# Nanobody mutations against a bacterial lipoprotein-sorting protein

The target was a bacterial outer membrane lipoprotein-sorting protein, possibly a single domain of it. The site was a mostly helical surface mixing aromatic, aliphatic and polar side chains.

Target sequence: MELNEIMNELKSLGTERTKKIYISNGAKEPVFGVTISAMKPIFKKIKYNQPLAEQLYATGNYDAMYLAGMIAKKN

Starting nanobody: QVQLVESGGGLVQAGGSLRLSCAASGFTDPPIITAWYRQAPGKEREWVAAIDELTGSTKYADSVKGRFTISRDNAKNTVYLQMNSLKPEDTAVYYCYVIASDEYWGQGTQVTVSA

This is the structural model for those sequences.
Amino acid sequence: MELNEIMNELKSLGTERTKKIYISNGAKEPVFGVTISAMKPIFKKIKYNQPLAEQLYATGNYDAMYLAGMIAKKN
Amino acid sequence: QVQLVESGGGLVQAGGSLRLSCAASGFTDPPIITAWYRQAPGKEREWVAAIDELTGSTKYADSVKGRFTISRDNAKNTVYLQMNSLKPEDTAVYYCYVIASDEYWGQGTQVTVSA
Repeated sequence: MELNEIMNELKSLGTERTKKIYISNGAKEPVFGVTISAMKPIFKKIKYNQPLAEQLYATGNYDAMYLAGMIAKKN
Repeated sequence: QVQLVESGGGLVQAGGSLRLSCAASGFTDPPIITAWYRQAPGKEREWVAAIDELTGSTKYADSVKGRFTISRDNAKNTVYLQMNSLKPEDTAVYYCYVIASDEYWGQGTQVTVSA
């Protein structure tokens, strides 16, 4: 999956309910509001990919940055 | 089994300090956010402070800014709330709240501030 495809999928998986919970507890916009459970299928497709993790992190999007952490390295 | 264990509550005189700890174990996915909430008798539960596990950013309720500091010890997987210049109004049960794969609440630790 490429960056644009991932960002579109994250946007579609986001919910206003989850977004409000994240923001109420300190997350900063932009936030789509994607649960970890919803991200797991995306992670299984990408697995570990450090260049893509860097691109995701650079977007500044809260959900993308979390996914970046999942795919950066196995540790 | 996910466990959140709060500690550090107690009785303290106004102007004193306490440090609360929230030790987390059993998580299969890393936490996203850890926060402290508090509930005084007869009042609604109130958000106090949060730390974003991704960025390390911290946020505070206006009522505690400058007096409370939230921090994390990654080696111990523990989040702290340093409470300084305590006031009787800070008397409450303090709850650790963690967002990870799900939402988790601790059992609470009592903080009592006497005049």

All structures and effects here came from computational prediction and may not reflect real binding. Each mutant was compared with the parent, the best design up to that point. Numbering runs sequentially along each chain, without an antibody numbering scheme. Mutated residues belong to the binder, and their contact partners to the target.

## Isoleucine 32 to proline, isoleucine 33 to leucine, serine 101 to aspartate

In CDR1, Ile32 lay against target Tyr22, Ile36, Tyr62 and Tyr66, and Ile33 against Tyr22, Asn25 and Tyr62. Ser101 in CDR3 grazed Ile36 and Ser37.

The mutant's estimated affinity was higher, and it became the parent. Pro32 kept Tyr62 and Tyr66, adding a backbone hydrogen bond to Tyr62, while Leu33 also reached Gly26. Asp101 hydrogen-bonded to Ser37 and the backbone of Ile36 and Ser37. Carboxylates suit exposed backbone amides, which may have helped, although no mutation was isolated.

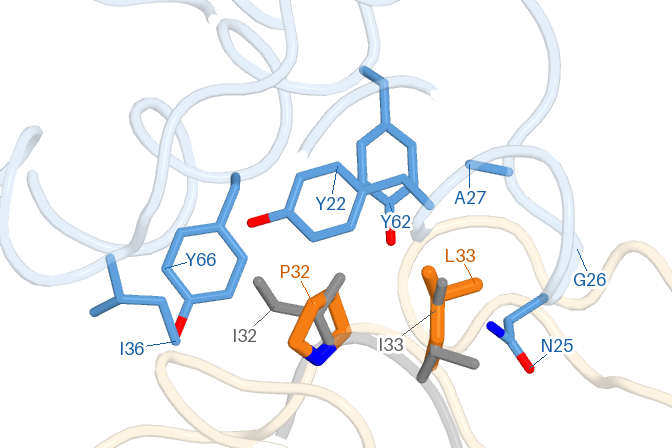
Isoleucine 32 to proline and isoleucine 33 to leucine near target Tyr22, Tyr62 and Tyr66, with old side chains gray, new ones orange and target residues blue. Only one of the repeated predictions is pictured each time, with dashes for its possible hydrogen bonds; the text follows the consensus of the predictions, so the two can differ.

## Leucine 54 to methionine

Leu54 in CDR2 rested on target Tyr62, Met65 and Tyr66.

The predicted effect on binding was favorable, and Met54 was carried forward. It kept the same partners, although binder Pro32 lost its hydrogen bond. A flexible, sulfur-containing chain perhaps fitted the aromatic rings better than a branched one.

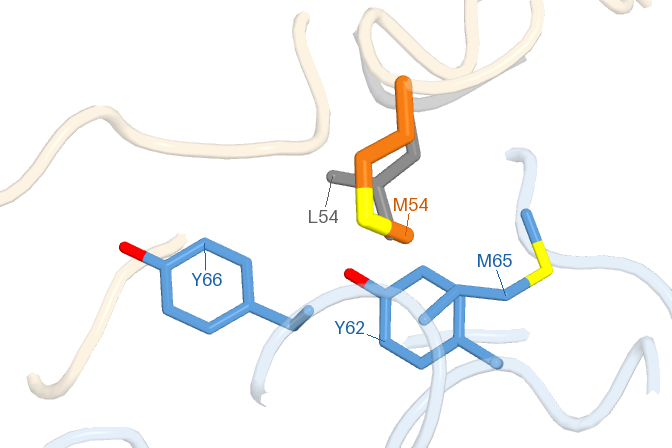
Leucine 54 to methionine beside target Tyr62, Met65 and Tyr66.

## Proline 32 to phenylalanine, leucine 33 to glutamate, serine 57 to tryptophan

Pro32 touched target Tyr62 and Tyr66, and Leu33 touched Tyr22, Tyr62 and Asn25 through Ala27. Ser57 in CDR2 hydrogen-bonded to Lys28.

The mutant lost much of its predicted affinity. No reliable binding arrangement emerged, possibly because of added bulk or a buried charge at 33.

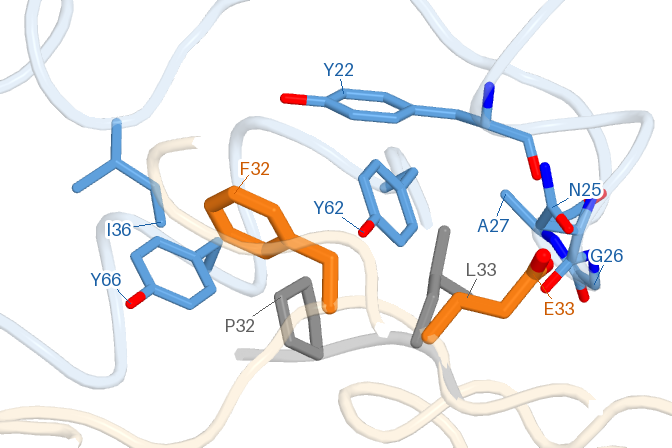
Proline 32 to phenylalanine and leucine 33 to glutamate, overlaid on the parent's pose near target Tyr22 and Tyr62.

## Proline 32 to methionine, leucine 33 to glutamate, lysine 59 to isoleucine

Pro32 and Leu33 sat against the target tyrosines, while Lys59 in CDR2 touched Gly26 and Lys28.

Estimated affinity was far below the parent's, with no dependable pose. Glu33, shared with the previous mutant, was a suspect but was never tested alone.

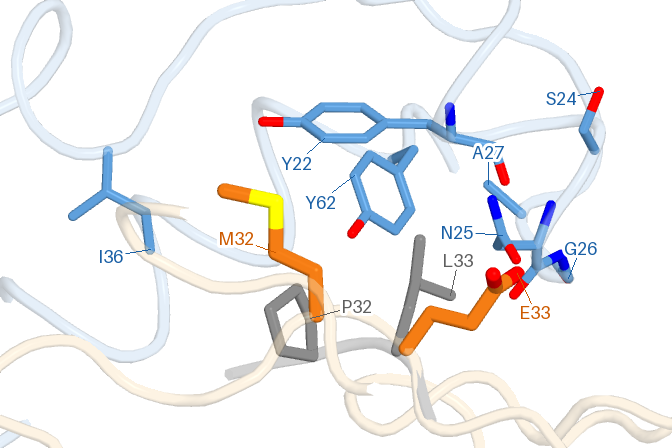
Proline 32 to methionine and leucine 33 to glutamate, overlaid on the parent's pose near target Tyr22 and Asn25.

## Leucine 33 to histidine, tyrosine 97 to serine, aspartate 101 to alanine

Leu33 and CDR3's Tyr97 both touched target Asn25, and Asp101 hydrogen-bonded to Ile36 and Ser37.

The computed effect was strongly unfavorable, leaving the binder's placement uncertain. Removing both an aromatic ring and a carboxylate probably cost packing and hydrogen bonds.

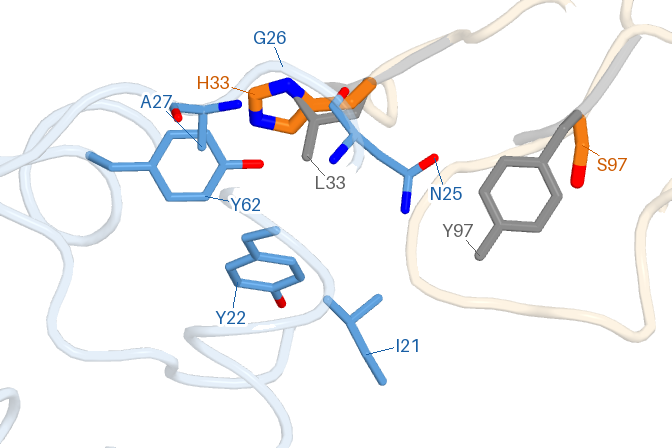
Leucine 33 to histidine and tyrosine 97 to serine, overlaid on the parent's pose near target Asn25.

## Proline 30 to glutamate, isoleucine 99 to leucine

The backbone of Pro30 in CDR1 hydrogen-bonded to target Tyr66. Ile99 in CDR3 touched Ile21 and Tyr22.

The mutant lost considerable predicted affinity. Both positions kept their partners, but binder Pro32 traded Tyr62 for Ile36, and Leu33 left Gly26 and Ala27. These shifts did not clearly explain the drop.

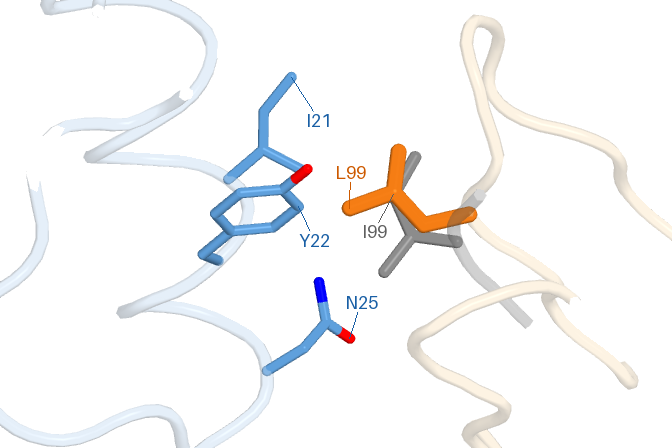
Isoleucine 99 to leucine beside target Ile21, Tyr22 and Asn25.

## Proline 30 to lysine, proline 32 to alanine

Pro30 hydrogen-bonded to target Tyr66, and Pro32 lay against Tyr62 and Tyr66.

Estimated affinity was much lower, and no convincing complex formed. Losing both prolines may have loosened the loop, with alanine too small to compensate through packing.

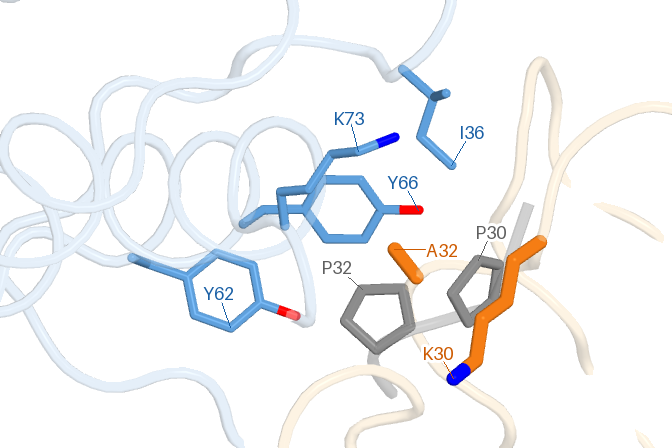
Proline 30 to lysine and proline 32 to alanine near target Tyr62, Tyr66 and Lys73.

## Proline 30 to glutamate, proline 32 to isoleucine, alanine 100 to aspartate

Both prolines contacted target Tyr66, and Pro32 also met Tyr62. Ala100 in CDR3 only brushed Ile36.

The predicted effect was favorable, making this the parent. Glu30 kept the backbone bond, and Asp100 stayed peripheral. The restored Ile32 spanned Tyr22, Ile36, Tyr62 and Tyr66, plausibly filling that hydrophobic patch better. Binder Asp52 gained a hydrogen bond to Tyr62 and Trp47 reached Asn25, while Leu33 lost Tyr22, Gly26 and Ala27. Glu30 was evidently acceptable in this combination.

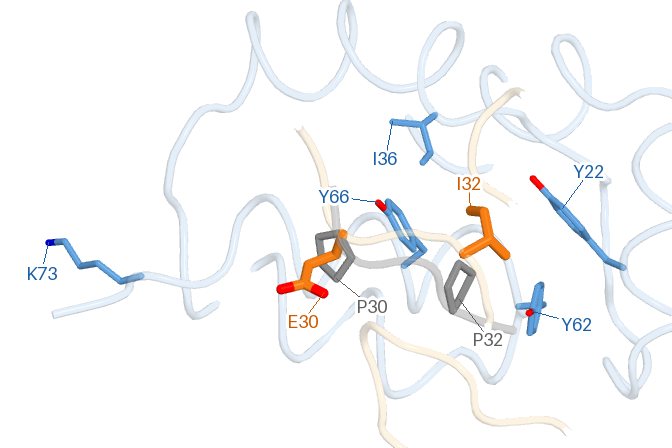
Proline 30 to glutamate and proline 32 to isoleucine near target Tyr22, Ile36, Tyr62 and Tyr66.

## Glutamate 53 to serine, isoleucine 99 to methionine

Glu53 in CDR2 had no lasting target contact, and Ile99 now touched only Tyr22.

The mutant gained predicted affinity, and both mutations were kept. Ser53 made no steady contact either, but Met99 reached Ile21 as well as Tyr22, and binder Tyr97 gained a hydrogen bond to Asn25. Methionine's reach may have helped, though removing a charge could also have contributed.

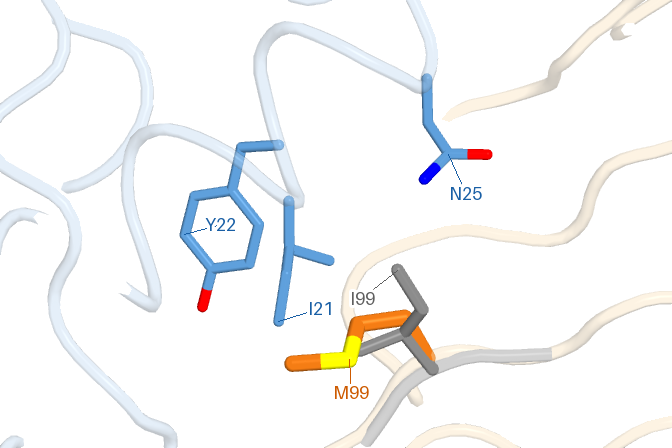
Isoleucine 99 to methionine beside target Ile21, Tyr22 and Asn25.

## Alanine 35 to leucine, tyrosine 97 to tryptophan, aspartate 101 to arginine

Ala35 in CDR1 grazed target Asn25, to which Tyr97 hydrogen-bonded. Asp101 held Ile36 and Ser37.

Estimated affinity fell far below the parent's, without a trustworthy pose. Larger residues may have crowded Asn25, and arginine could not accept hydrogen bonds as aspartate did.

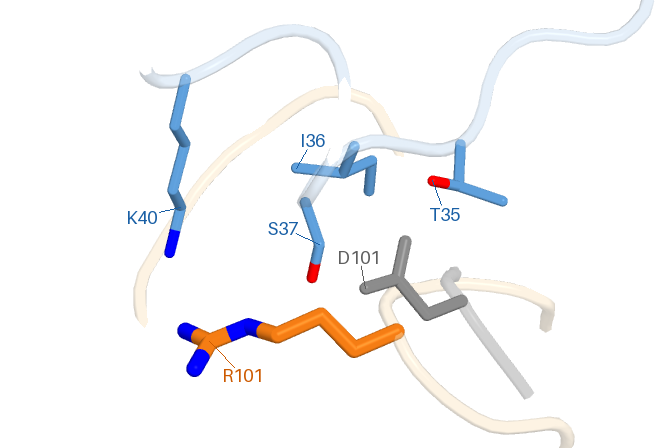
Aspartate 101 to arginine, overlaid on the parent's pose near target Ile36, Ser37 and Lys40.

## Aspartate 29 to glutamate, aspartate 52 to glycine

Asp29 in CDR1 touched target Ile36 and formed a salt bridge with Lys40. Asp52 in CDR2 hydrogen-bonded to Tyr62.

The modelled effect was very unfavorable. Glu29 touched Ile36 and Lys40 without the salt bridge, and Gly52 scarcely met Tyr62. Either lost polar interaction could have mattered.

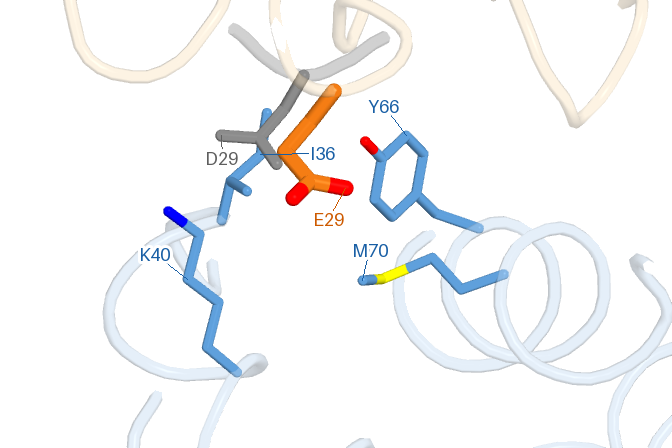
Aspartate 29 to glutamate beside target Ile36 and Lys40.

## Isoleucine 32 to phenylalanine, leucine 33 to glutamine, methionine 99 to valine

Ile32 occupied the target's tyrosine patch, Leu33 touched Asn25, and Met99 covered Ile21 and Tyr22.

The mutant lost much predicted affinity and could not be placed reliably. Phenylalanine may have been too bulky, glutamine too polar or valine too short.

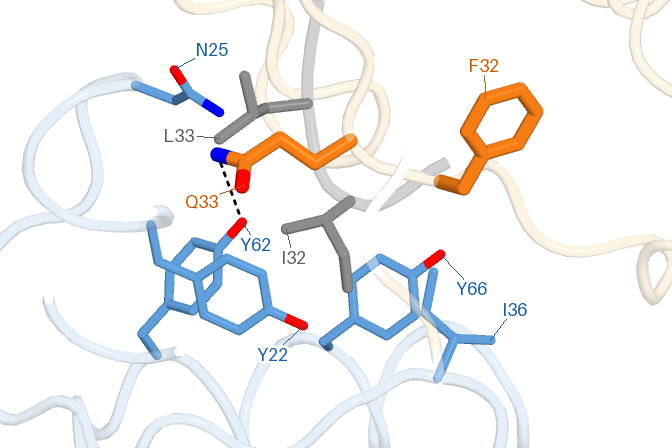
Isoleucine 32 to phenylalanine and leucine 33 to glutamine near target Tyr22, Asn25 and Tyr62.

## Isoleucine 32 to valine, methionine 54 to leucine, threonine 55 to phenylalanine

Ile32 touched target Tyr22, Ile36, Tyr62 and Tyr66. Met54 now lay on Tyr66, Gly69 and Met70, and neighboring Thr55 on Tyr57 and Met65.

Estimated affinity was far lower. Val32 lost Tyr62, Leu54 kept its partners, and Phe55 added Gly69. Binder Ser53 gained a hydrogen bond to Tyr66, but Glu30 and Asp52 lost theirs, suggesting that the loops had shifted.

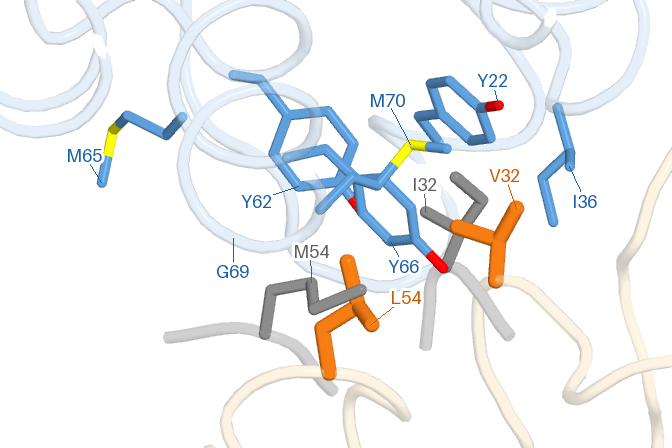
Isoleucine 32 to valine and methionine 54 to leucine near target Tyr62, Tyr66 and Met70.

## Threonine 55 to phenylalanine, aspartate 101 to leucine

Thr55 rested on target Tyr57 and Met65, while Asp101 hydrogen-bonded to Ile36 and Ser37.

The predicted effect was strongly unfavorable, and the pose was unresolved. Phe55 had allowed a pose in the previous mutant, so suspicion fell on Leu101, whose side chain could not hydrogen-bond.

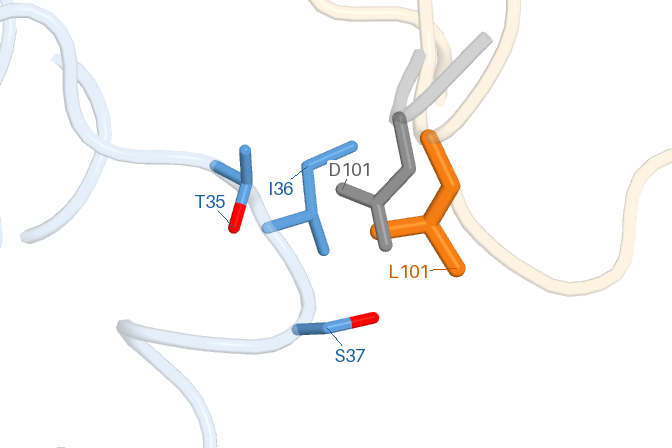
Aspartate 101 to leucine, overlaid on the parent's pose near target Thr35, Ile36 and Ser37.

## Aspartate 29 to valine

Asp29 lay against target Ile36 and paired with Lys40.

The mutant's predicted affinity dropped sharply. Val29 only skimmed Ile36, Lys40 and Tyr66, and binder Met54 lost Met70. This single mutation suggested that the salt bridge was important.

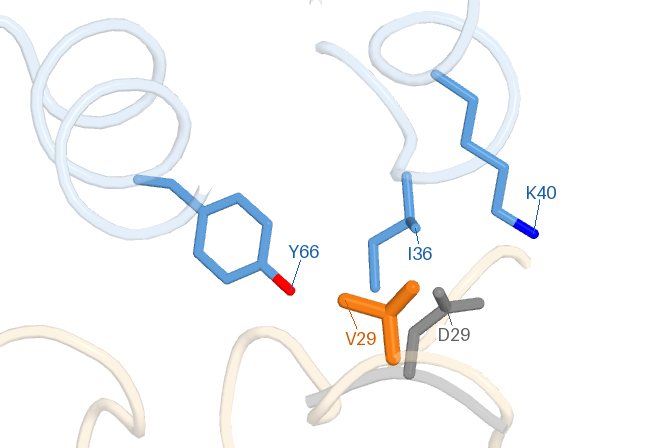
Aspartate 29 to valine beside target Ile36, Lys40 and Tyr66.

## Lysine 59 to phenylalanine, aspartate 100 to asparagine

Lys59 touched target Gly26, and Asp100 brushed Ile36.

Estimated affinity was far below the parent's. Phe59 kept Gly26 and Asn100 settled against Ile36, but binder Tyr97 lost its hydrogen bond and Met54 left Met70. Those indirect losses may have contributed.

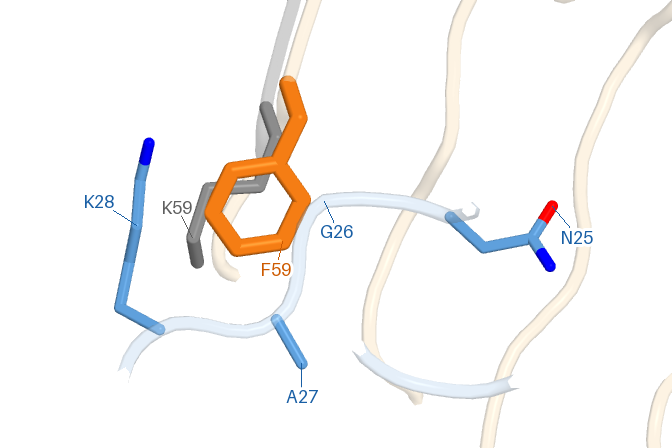
Lysine 59 to phenylalanine beside target Asn25 through Lys28.

## Proline 31 to tyrosine, alanine 50 to serine, tyrosine 97 to phenylalanine

Pro31 in CDR1 grazed target Ile36 and Tyr66. Ala50 in CDR2 brushed Asn25, Tyr97's hydrogen-bond partner.

The computed effect was markedly unfavorable. Tyr31's backbone hydrogen-bonded to Tyr66, and Ser50 to the Asn25 backbone. However, Phe97 lacked the bonding hydroxyl, binder Glu30 lost its bond, and Ile32 left Tyr62. The new bonds apparently did not compensate.

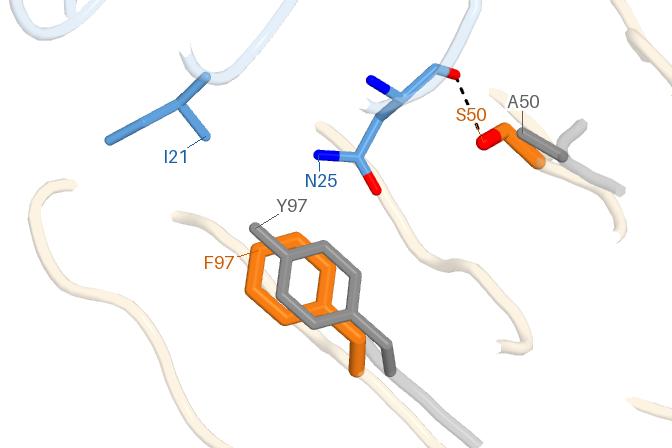
Alanine 50 to serine and tyrosine 97 to phenylalanine beside target Ile21 and Asn25.

## Aspartate 29 to glutamate, isoleucine 32 to methionine, leucine 33 to glycine

Asp29 paired with target Lys40, Ile32 filled the tyrosine patch, and Leu33 touched Asn25.

The mutant lost much predicted affinity, with no credible pose. Glu29 had already missed the salt bridge once, and glycine probably removed packing and loosened CDR1.

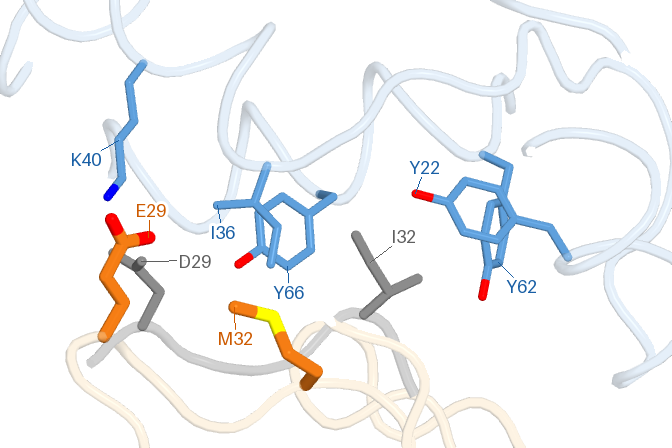
Aspartate 29 to glutamate and isoleucine 32 to methionine, overlaid on the parent's pose near target Ile36, Lys40 and Tyr66.

## Leucine 33 to tryptophan

Leu33 rested against target Asn25.

Estimated affinity was much lower, and no reliable complex emerged. The large indole ring probably did not fit this space.

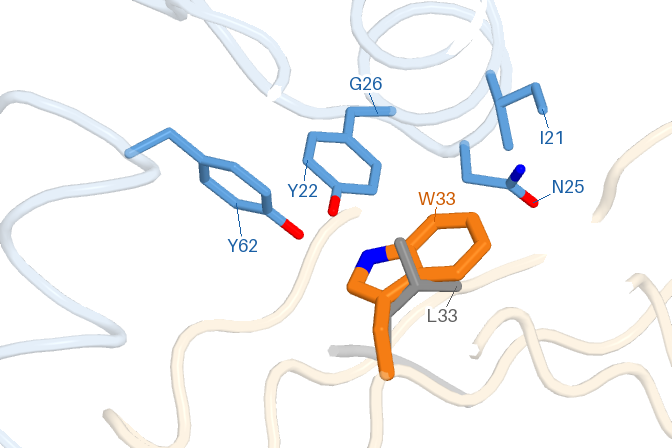
Leucine 33 to tryptophan, overlaid on the parent's pose near target Tyr22, Asn25 and Tyr62.

## The final design and the target's preferences

The best design was the mutant that introduced Ser53 and Met99, also carrying Glu30, Leu33, Met54, Asp100 and Asp101. Its interface was confidently modelled, and its predicted binding was far better than the starting nanobody's.

Final sequence: QVQLVESGGGLVQAGGSLRLSCAASGFTDEPILTAWYRQAPGKEREWVAAIDSMTGSTKYADSVKGRFTISRDNAKNTVYLQMNSLKPEDTAVYYCYVMDDDEYWGQGTQVTVSA

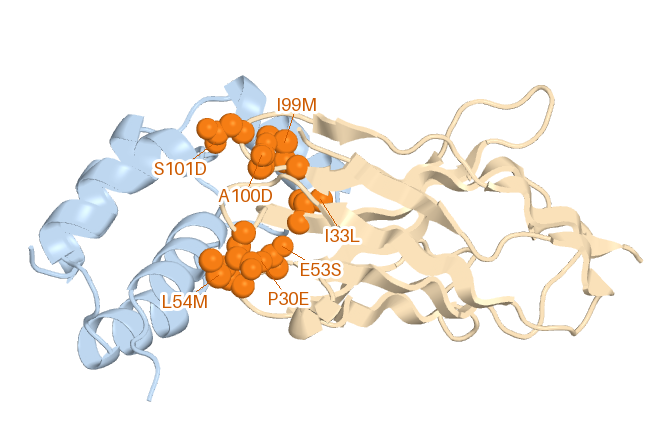
The final complex, with the target pale blue, the binder pale orange and side chains that differ from the start as orange spheres.

The predictions favored medium-sized hydrophobic residues against the target's helices: Ile32 among Tyr22, Ile36, Tyr62 and Tyr66, Met54 over Tyr66, Gly69 and Met70, and Met99 against Ile21 and Tyr22. Target Asn25 was surrounded by binder Leu33 and Trp47, with hydrogen bonds from Tyr97 and framework Tyr37. Aspartates supplied polar anchors: Asp29 to target Lys40, Asp52 to Tyr62, and Asp101 to Ser37 and the adjacent backbone.

The clearest predicted liabilities, each tested alone, were valine at binder position 29 and tryptophan at 33. With less certainty, since the mutations came in groups, the predictions also argued against polar residues at 33, aromatic or smaller residues at 32, and replacing Asp52, Tyr97 or Asp101.